# Designing a minibinder for Kosmotoga FeoA

The target is a FeoA family protein from Kosmotoga. Here, structures and effects on binding are inferred by computation, not observed.

Target sequence: MKIKLSELPEGAKGKILELYIPVELRERLFGLGFVEGEQIEVLKRAPLGDPVVYKIKGSSVTLRNDIASKIVVDSSIFPLYYAEPGKYKIVRIFGGRGILMKLQQIGLILEKTIDVEKNSFGKVTILLDGKKHVLPRGQALKILVEEFK

Starting binder, 94 residues: QNENKPTVNFIDPYEDPERFKMLIYAMALAVALFVDEDPKELLKKMEKAKIEKKKNKNGNTYYEARITHKGQSYLIKALEQPGIGFTITVTKEQ

The two are predicted to dock like this:
């Protein structure tokens, strides 16, 4: 899915599509590996979400969100909240102990495959182990998925 | 004598406080990533650290700091990417 790099959560990955940045800065970003088709990973966010450390071409680069918001990626690992209907694998789950325990009790754990049946009206409906679950936005934003083929 | 003095006529923190703040965050995040820890304590340490402004052999500006965390010394080098951010290396010393 197309997303601004600044909107990828910690642990997400994407492939560079476009840079909407002045040519002088674009050449510097190019030298750091920010070229179309290159993979980028979100390694660590500051407590308030800005700045962020990214991994690209084996190096770590710290960017502010005002730069990262001008970089568009095709996300390969992204929040479940943005998932279209289809099959996905759980890659990572963020949250406090209560949320993690609740999700674990329904079987929503790392490496689990799920089907997204519906994603509309601020909630995501999934099929997990033959049972339907409706996840609100807050929970779905904390579950990172990858397309499963 | 003067070659070891931190470059004080640099921007920071009185001339460009926002950029200095970002440097502190960038260094602390890099150490936190290196040691696989939450960055909060490291942020506090970086706020107190003495940060030297230097130039490399290519004339590019970089920043250097040392902190001690859990009995271990770390050397942090942040190469400024003007208008973009920083590329940072962390080295465990001793």
């Amino acid at each position: 899915m197309k997303i601004k790099l600044s909107e990828l959560p910690e642990g997400a990955k994407g492939k560079i599509l476009e840079l909407y940045i002045p040519v002088e800065l674009r050449e510097r970003l190019f030298g750091l590996g920010f070229v179309e088709g290159e993979q980028i990973e979100v390694l660590k966010r500051a407590p308030l979400g800005d700045p962020v450390v990214y991994k690209i071409k084996g190096s770590s680069v710290t960017l502010r969100n005002d730069i990262a918001s001008k970089i568009v990626v095709d996300s390969s690992i992204f929040p479940l909240y943005y998932a279209e209907p289809g099959k996905y694998k759980i890659v990572r789950i963020f949250g406090g102990r209560g949320i993690l325990m609740k999700l674990q009790q329904i079987g929503l754990i790392l490496e689990k495959t799920i089907d997204v049946e519906k994603n509309s009206f601020g909630k995501v409906t999934i099929l997990l182990d033959g049972k339907k679950h409706v996840l609100p936005r807050g929970q779905a934003l904390k579950i990172l998925v990858e397309e499963f083929k | 004598q003067n070659e070891n003095k931190p470059t004080v006529n640099f921007i920071d923190p009185y001339e460009d406080p926002e950029r200095f703040k970002m440097l502190i965050y960038a260094m602390a995040l890099a150490v936190a990533l290196f040691v696989d820890e939450d960055p909060k304590e490291l942020l506090k340490k970086m706020e107190k650290a003495k940060i030297e402004k230097k130039k490399n052999k290519n004339g590019n500006t970089y920043y250097e700091a040392r902190i001690t965390h859990k009995g271990q010394s770390y050397l942090i080098k942040a190469l400024e990417q003007p208008g973009i951010g920083f590329t940072i290396t962390v080295t465990k010393e001793q």

The target's site spans helical residues (L25, R28, L29, L32, D66, I67), strands (L43–R45, V52, V53, S60–L63) and loops (A46, P47, D50, P51, R64). Each candidate changes the baseline, meaning the best binder so far, and is compared with it.

## The first helix and fifth strand

What happens with Y25D in the binder's first helix and I84A in its fifth strand? The modelled interface deteriorates. Y25 rested against target A46 and P51, and I84 against target R28 and L29. Both changes remove nonpolar surface, but no reliable pose emerges, and neither can be blamed alone.

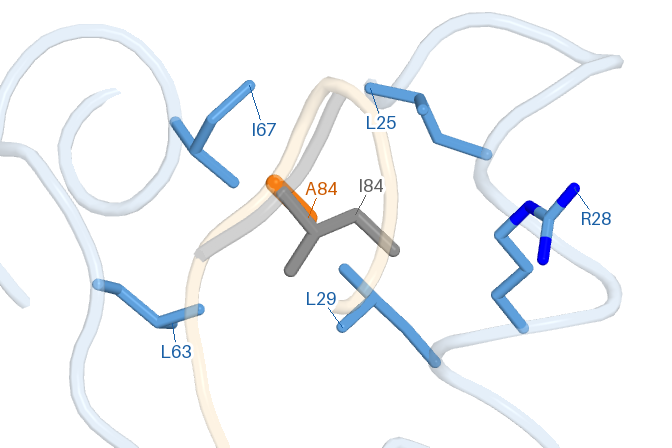
I84A beside target L25, R28, L29, L63 and I67, with the old side chain gray, the new one orange and the target's residues blue. These views use one predicted model apiece and draw its polar contacts as dashes; the text goes by what most predictions agree on, which may be fewer bonds.

How does A32R, in the first helix, fare? It is computed to be strongly unfavorable. Binder A32 only grazed target K44. Arginine would put bulk and positive charge near that lysine, a plausible problem, though the candidate's placement is uncertain.

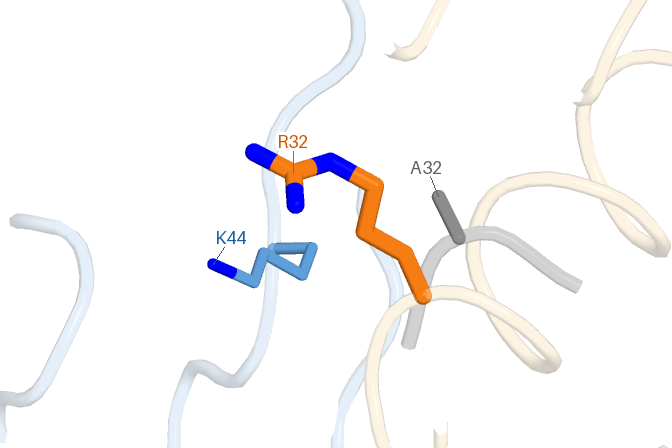
A32R beside target K44.

What about L33M, one position along? This is expected to reduce affinity. Binder L33 lay against target L43 and K44. Flexible methionine may fill that space less well than branched leucine, but there is no dependable pose to confirm it.

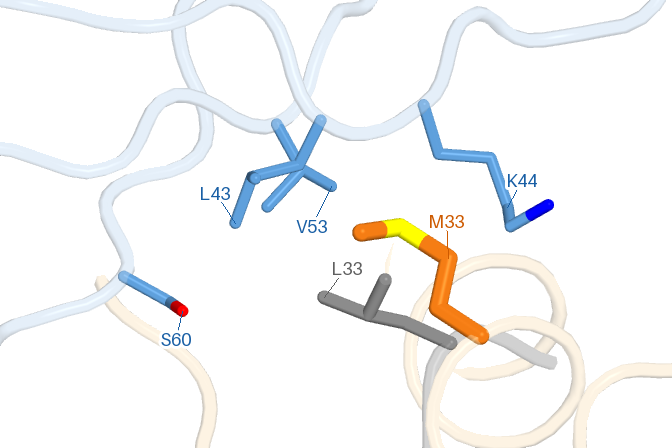
L33M overlaid on the baseline pose, with target L43, K44, V53 and S60.

What does A32S do? The modelled interface deteriorates, less severely than with arginine, and the pose is again uncertain. Serine is small and neutral, so charge near target K44 cannot explain both results. Alanine may help by stabilizing the binder's helix.

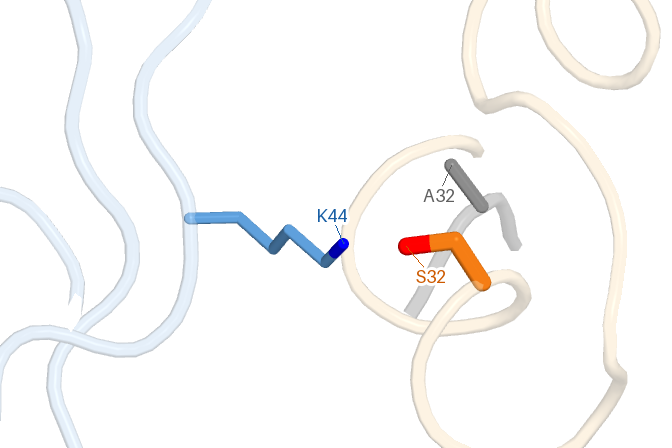
A32S beside target K44.

How does the fifth strand respond to F86M? The change is computed to be unfavorable. Methionine keeps the backbone hydrogen bond to target T62 and adds another, while binder Y25 loses target A46. These contacts do not clearly explain the decline.

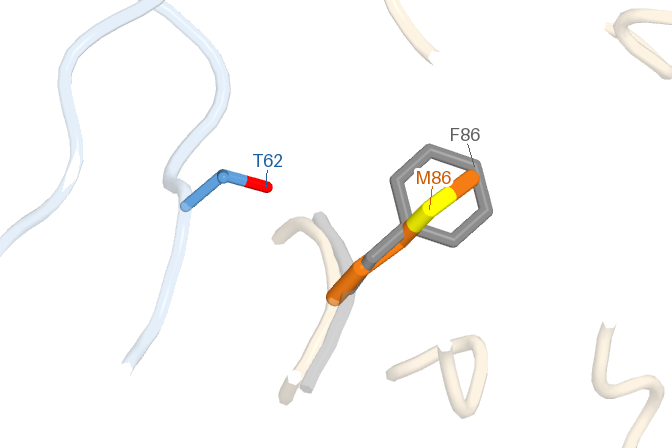
F86M beside target T62.

## Around target R28 and R64

What follows from R19G in the first helix with P82E in a loop? The modelled interface improves, and this candidate becomes the baseline. Binder position 19 has no lasting target contact before or after. E82 keeps proline's backbone hydrogen bond to target R28 and replaces packing with a salt bridge. That charge pairing is a plausible benefit, but the two changes are not separated. Binder Y25 loses target A46 here too, so that contact seems dispensable.

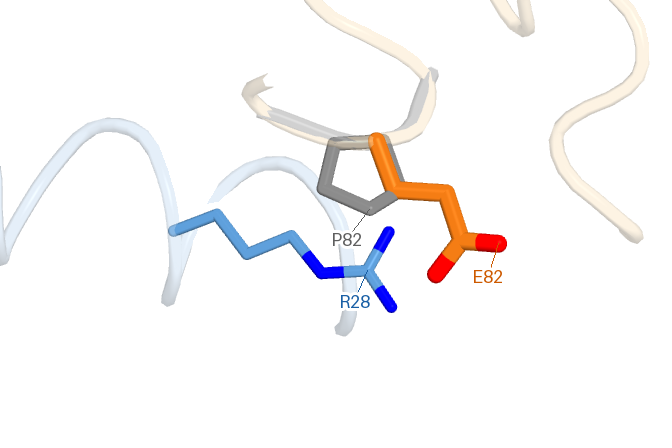
P82E beside target R28.

What is the effect of M22A, in the first helix? It is expected to reduce affinity sharply. Binder M22 reached target P51 and R64, and the candidate has no trustworthy pose. Alanine is probably too short to cover the proline ring and the arginine's nonpolar stem.

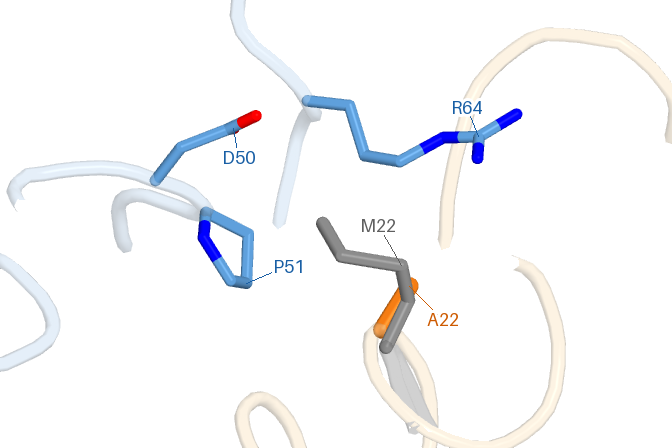
M22A beside target D50, P51 and R64.

How do P39T in the second helix and G83R in a loop fare together? They are computed to be unfavorable. Binder P39 sat against target P47, whereas threonine only brushes it and target K44. Glycine 83 skimmed target L25, R28 and I67, and arginine now packs against L25. Binder E37 also gains a backbone hydrogen bond to target K44. Lost proline packing or added positive charge near R28 could outweigh those gains.

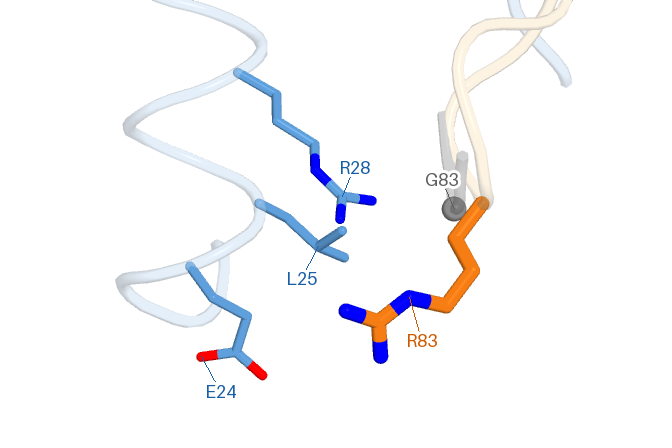
G83R beside target E24, L25 and R28.

What does I84T do in the fifth strand? The modelled interface improves, giving a new baseline. Threonine retains contact with target R28 but gives up target L29, and the binder shifts. Its V8 now meets target S60, and its N9 forms backbone hydrogen bonds with target S60 and T62. Binder A26, L33 and Q81 lose target T62, K44 and L32, respectively. The benefit may come from the new strand pairing more than from threonine itself.

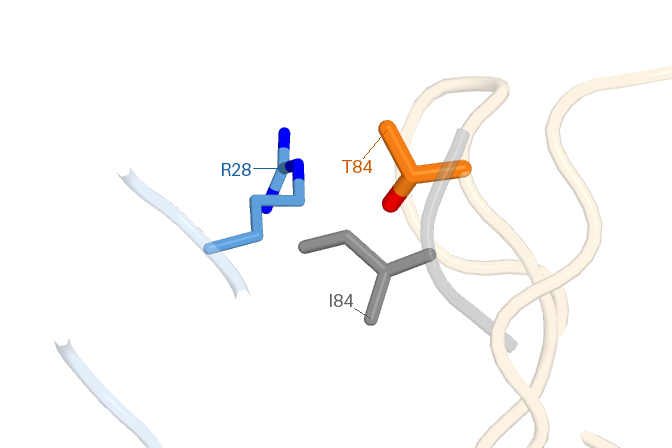
I84T beside target R28, with the two binders superimposed.

## The first strand and the helix face

What comes of P6I, in the first strand? It is expected to enhance affinity and is carried forward. Neither side chain holds a steady target contact, but binder L29 gains target V52 and binder L33 regains target K44. The effect seems indirect, perhaps because isoleucine suits a strand better than proline.

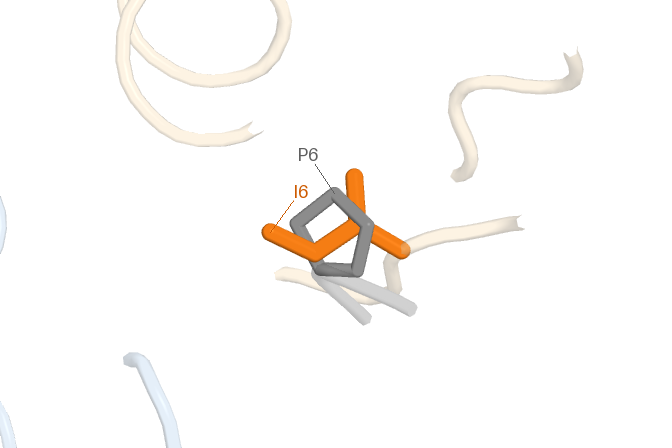
P6I, with no target residue near enough to draw.

How does the first helix take L29F? The modelled interface deteriorates greatly. Binder L29 nestled among target K44, R45, A46, P51, V52 and V53, and phenylalanine loses K44 and V52. Binder N9 gains a hydrogen bond to target R28, and binder A32 meets target K44, without compensating. The flat ring probably fits this patch poorly.

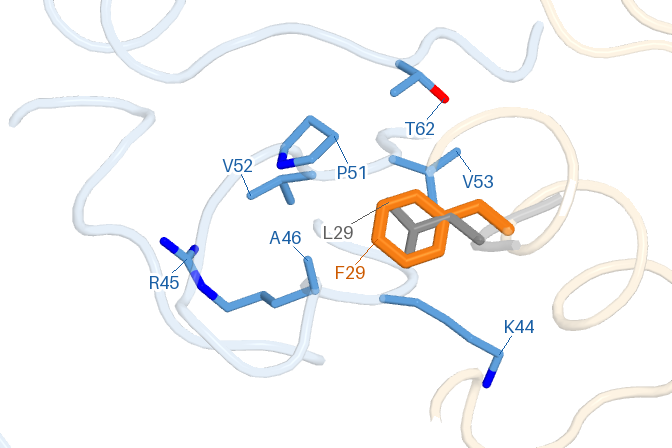
L29F among target K44, R45, A46, P51, V52, V53 and T62.

And E18L with L29K, both in that helix? The pair is computed to be highly unfavorable, with no reliable pose. Binder E18, originally salt-bridged to target R64, hardly touches it in this baseline. Lysine would bring positive charge into leucine's snug patch beside target K44 and R45, making it the likelier cause, though it is not tested alone.

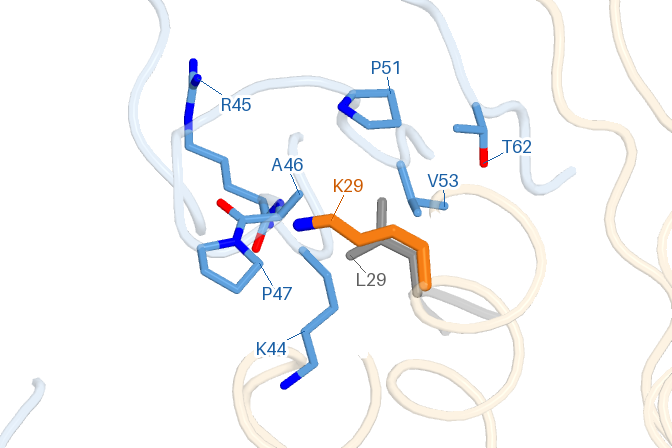
L29K overlaid on the baseline pose, with target K44–P47, P51, V53 and T62.

## Loops, the second helix and the strand edge

What happens with P13L, in the loop after the first strand? The modelled interface is about as good, so the baseline stays. Leucine keeps target L25 and trades I67 for E24. Binder D12 gains packing against target R64 but nears the like-charged target D66, while binder I11 loses target L63. Gains and losses may cancel.

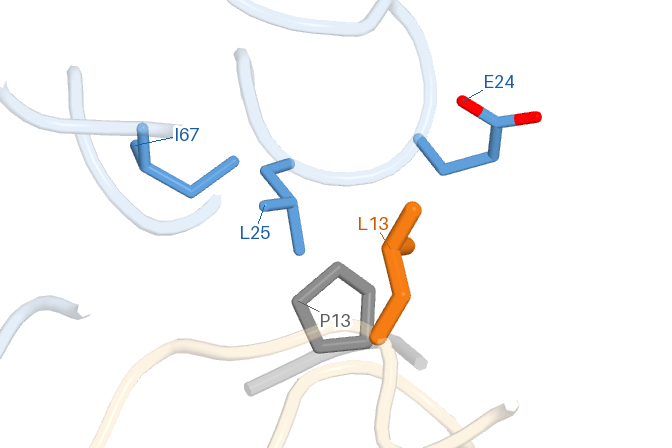
P13L beside target E24, L25 and I67.

What about M46Q, in the second helix? It is computed to be roughly neutral and is not kept. Neither residue steadily touches the target, which may explain the tolerance. Binder N9 gains a hydrogen bond to target R28, while binder L29 loses target R45 and V52.

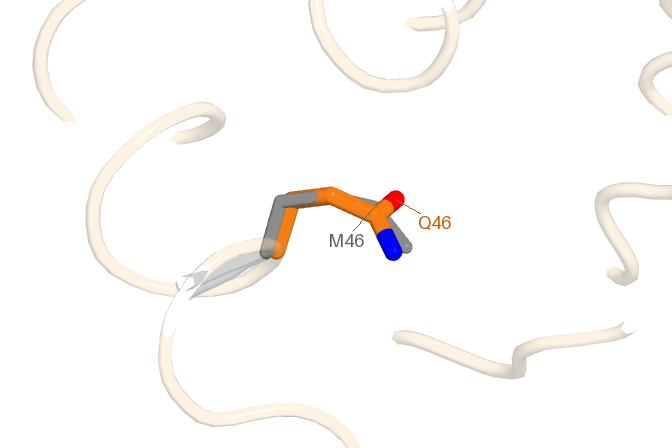
M46Q, with no target residue near enough to draw.

What does the reversal T84I do now? Expected affinity barely moves, and threonine stays. Isoleucine still packs against target R28 but lacks the hydrogen bond threonine makes in this baseline. Binder N9 gains a hydrogen bond to R28, and binder I11 loses contact with it. Threonine's earlier advantage therefore seems to depend on context.

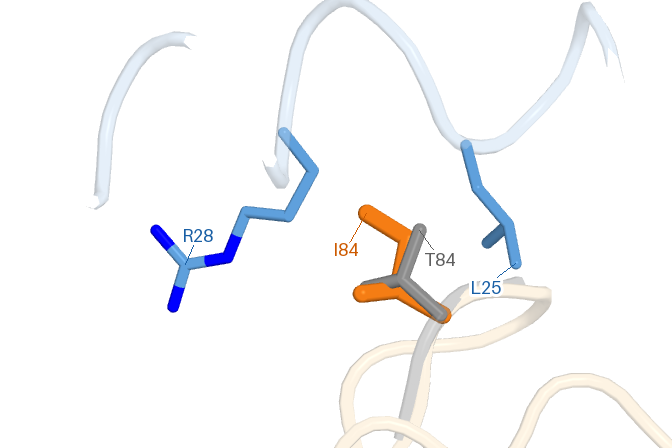
T84I beside target L25 and R28.

How does N9D fare with P13I? The modelled interface is essentially no better or worse, and neither is kept. Binder D9 preserves the backbone bonds to target S60 and T62 and adds a salt bridge to target R28. Binder I13 touches target P22, E24 and L25 but leaves I67. Binder D12 again approaches target R64 and D66, and binder L29 loses target R45. An extra salt bridge does not guarantee a predicted gain.

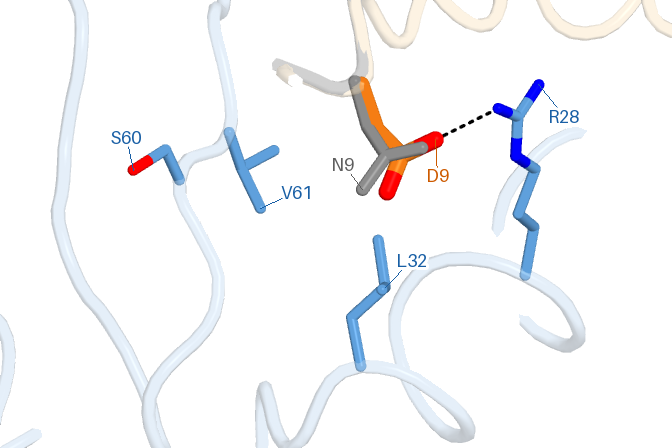
N9D beside target R28, L32, S60 and V61.

What results from N9P with M22H? The pair is expected to reduce affinity, so the baseline stands. Proline, which has no backbone NH, loses the pairing with target S60 and T62 and meets target R28, L32 and V61 instead. Histidine hydrogen-bonds to target R64 but abandons methionine's contacts with target D50 and P51. The binder shifts, its V8 and F10 leaving target S60 and T62. Either change could be responsible.

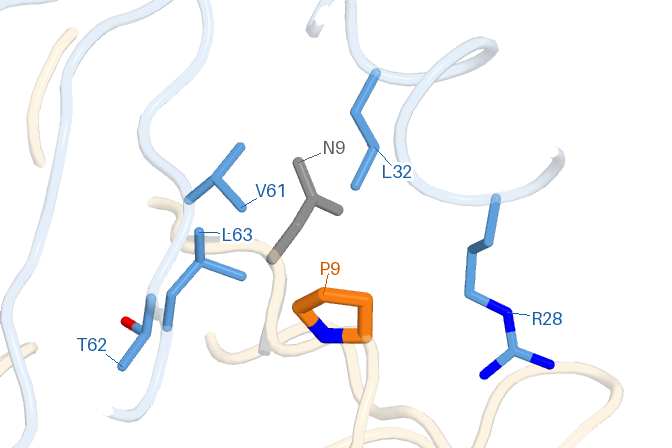
N9P beside target R28, L32, V61, T62 and L63, with the two binders superimposed.

## The whole interface

The best design carries P6I, R19G, P82E and I84T. Its modelled interface is much improved over the start and is predicted with confidence.

Final sequence: QNENKITVNFIDPYEDPEGFKMLIYAMALAVALFVDEDPKELLKKMEKAKIEKKKNKNGNTYYEARITHKGQSYLIKALEQEGTGFTITVTKEQ

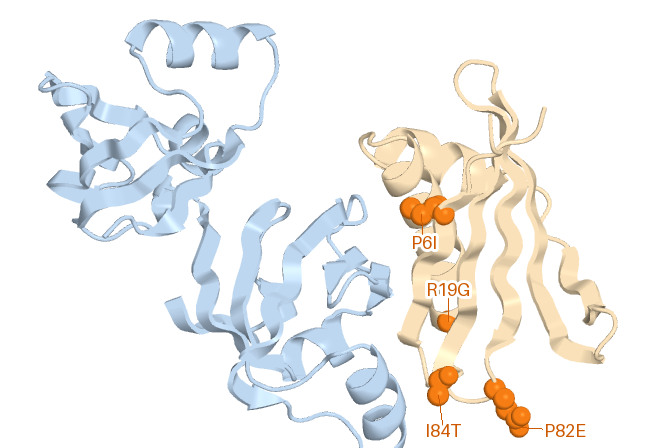
The final complex, with the target pale blue, the binder pale orange and side chains that differ from the start as orange spheres.

The predictions favor a binder strand whose positions 9 and 11 pair through their backbones with target S60 and T62. Binder I11 adds nonpolar contact with target L25, R28, L29, L32 and L63, and binder D12 and D36 form salt bridges with target R64 and K44, although these three go untested.

On the binder's first helix, the predictions favor a long, flexible side chain at 22, alanine at 32, and leucine at 29 and 33 against the target patch from L43 to V53. Binder Y25 and P39 cover target P51 and P47. Near target R28, position 84 accepts threonine or isoleucine, while the E82 salt bridge is not a steady part of the final interface. Positions 13 and 46 appear tolerant.

The changes to avoid, by these predictions, are alanine at binder position 22, phenylalanine at 29, arginine or serine at 32, and methionine at 33 or 86. Lysine at 29 and proline at 9 are also suspect, though each appears only alongside another change.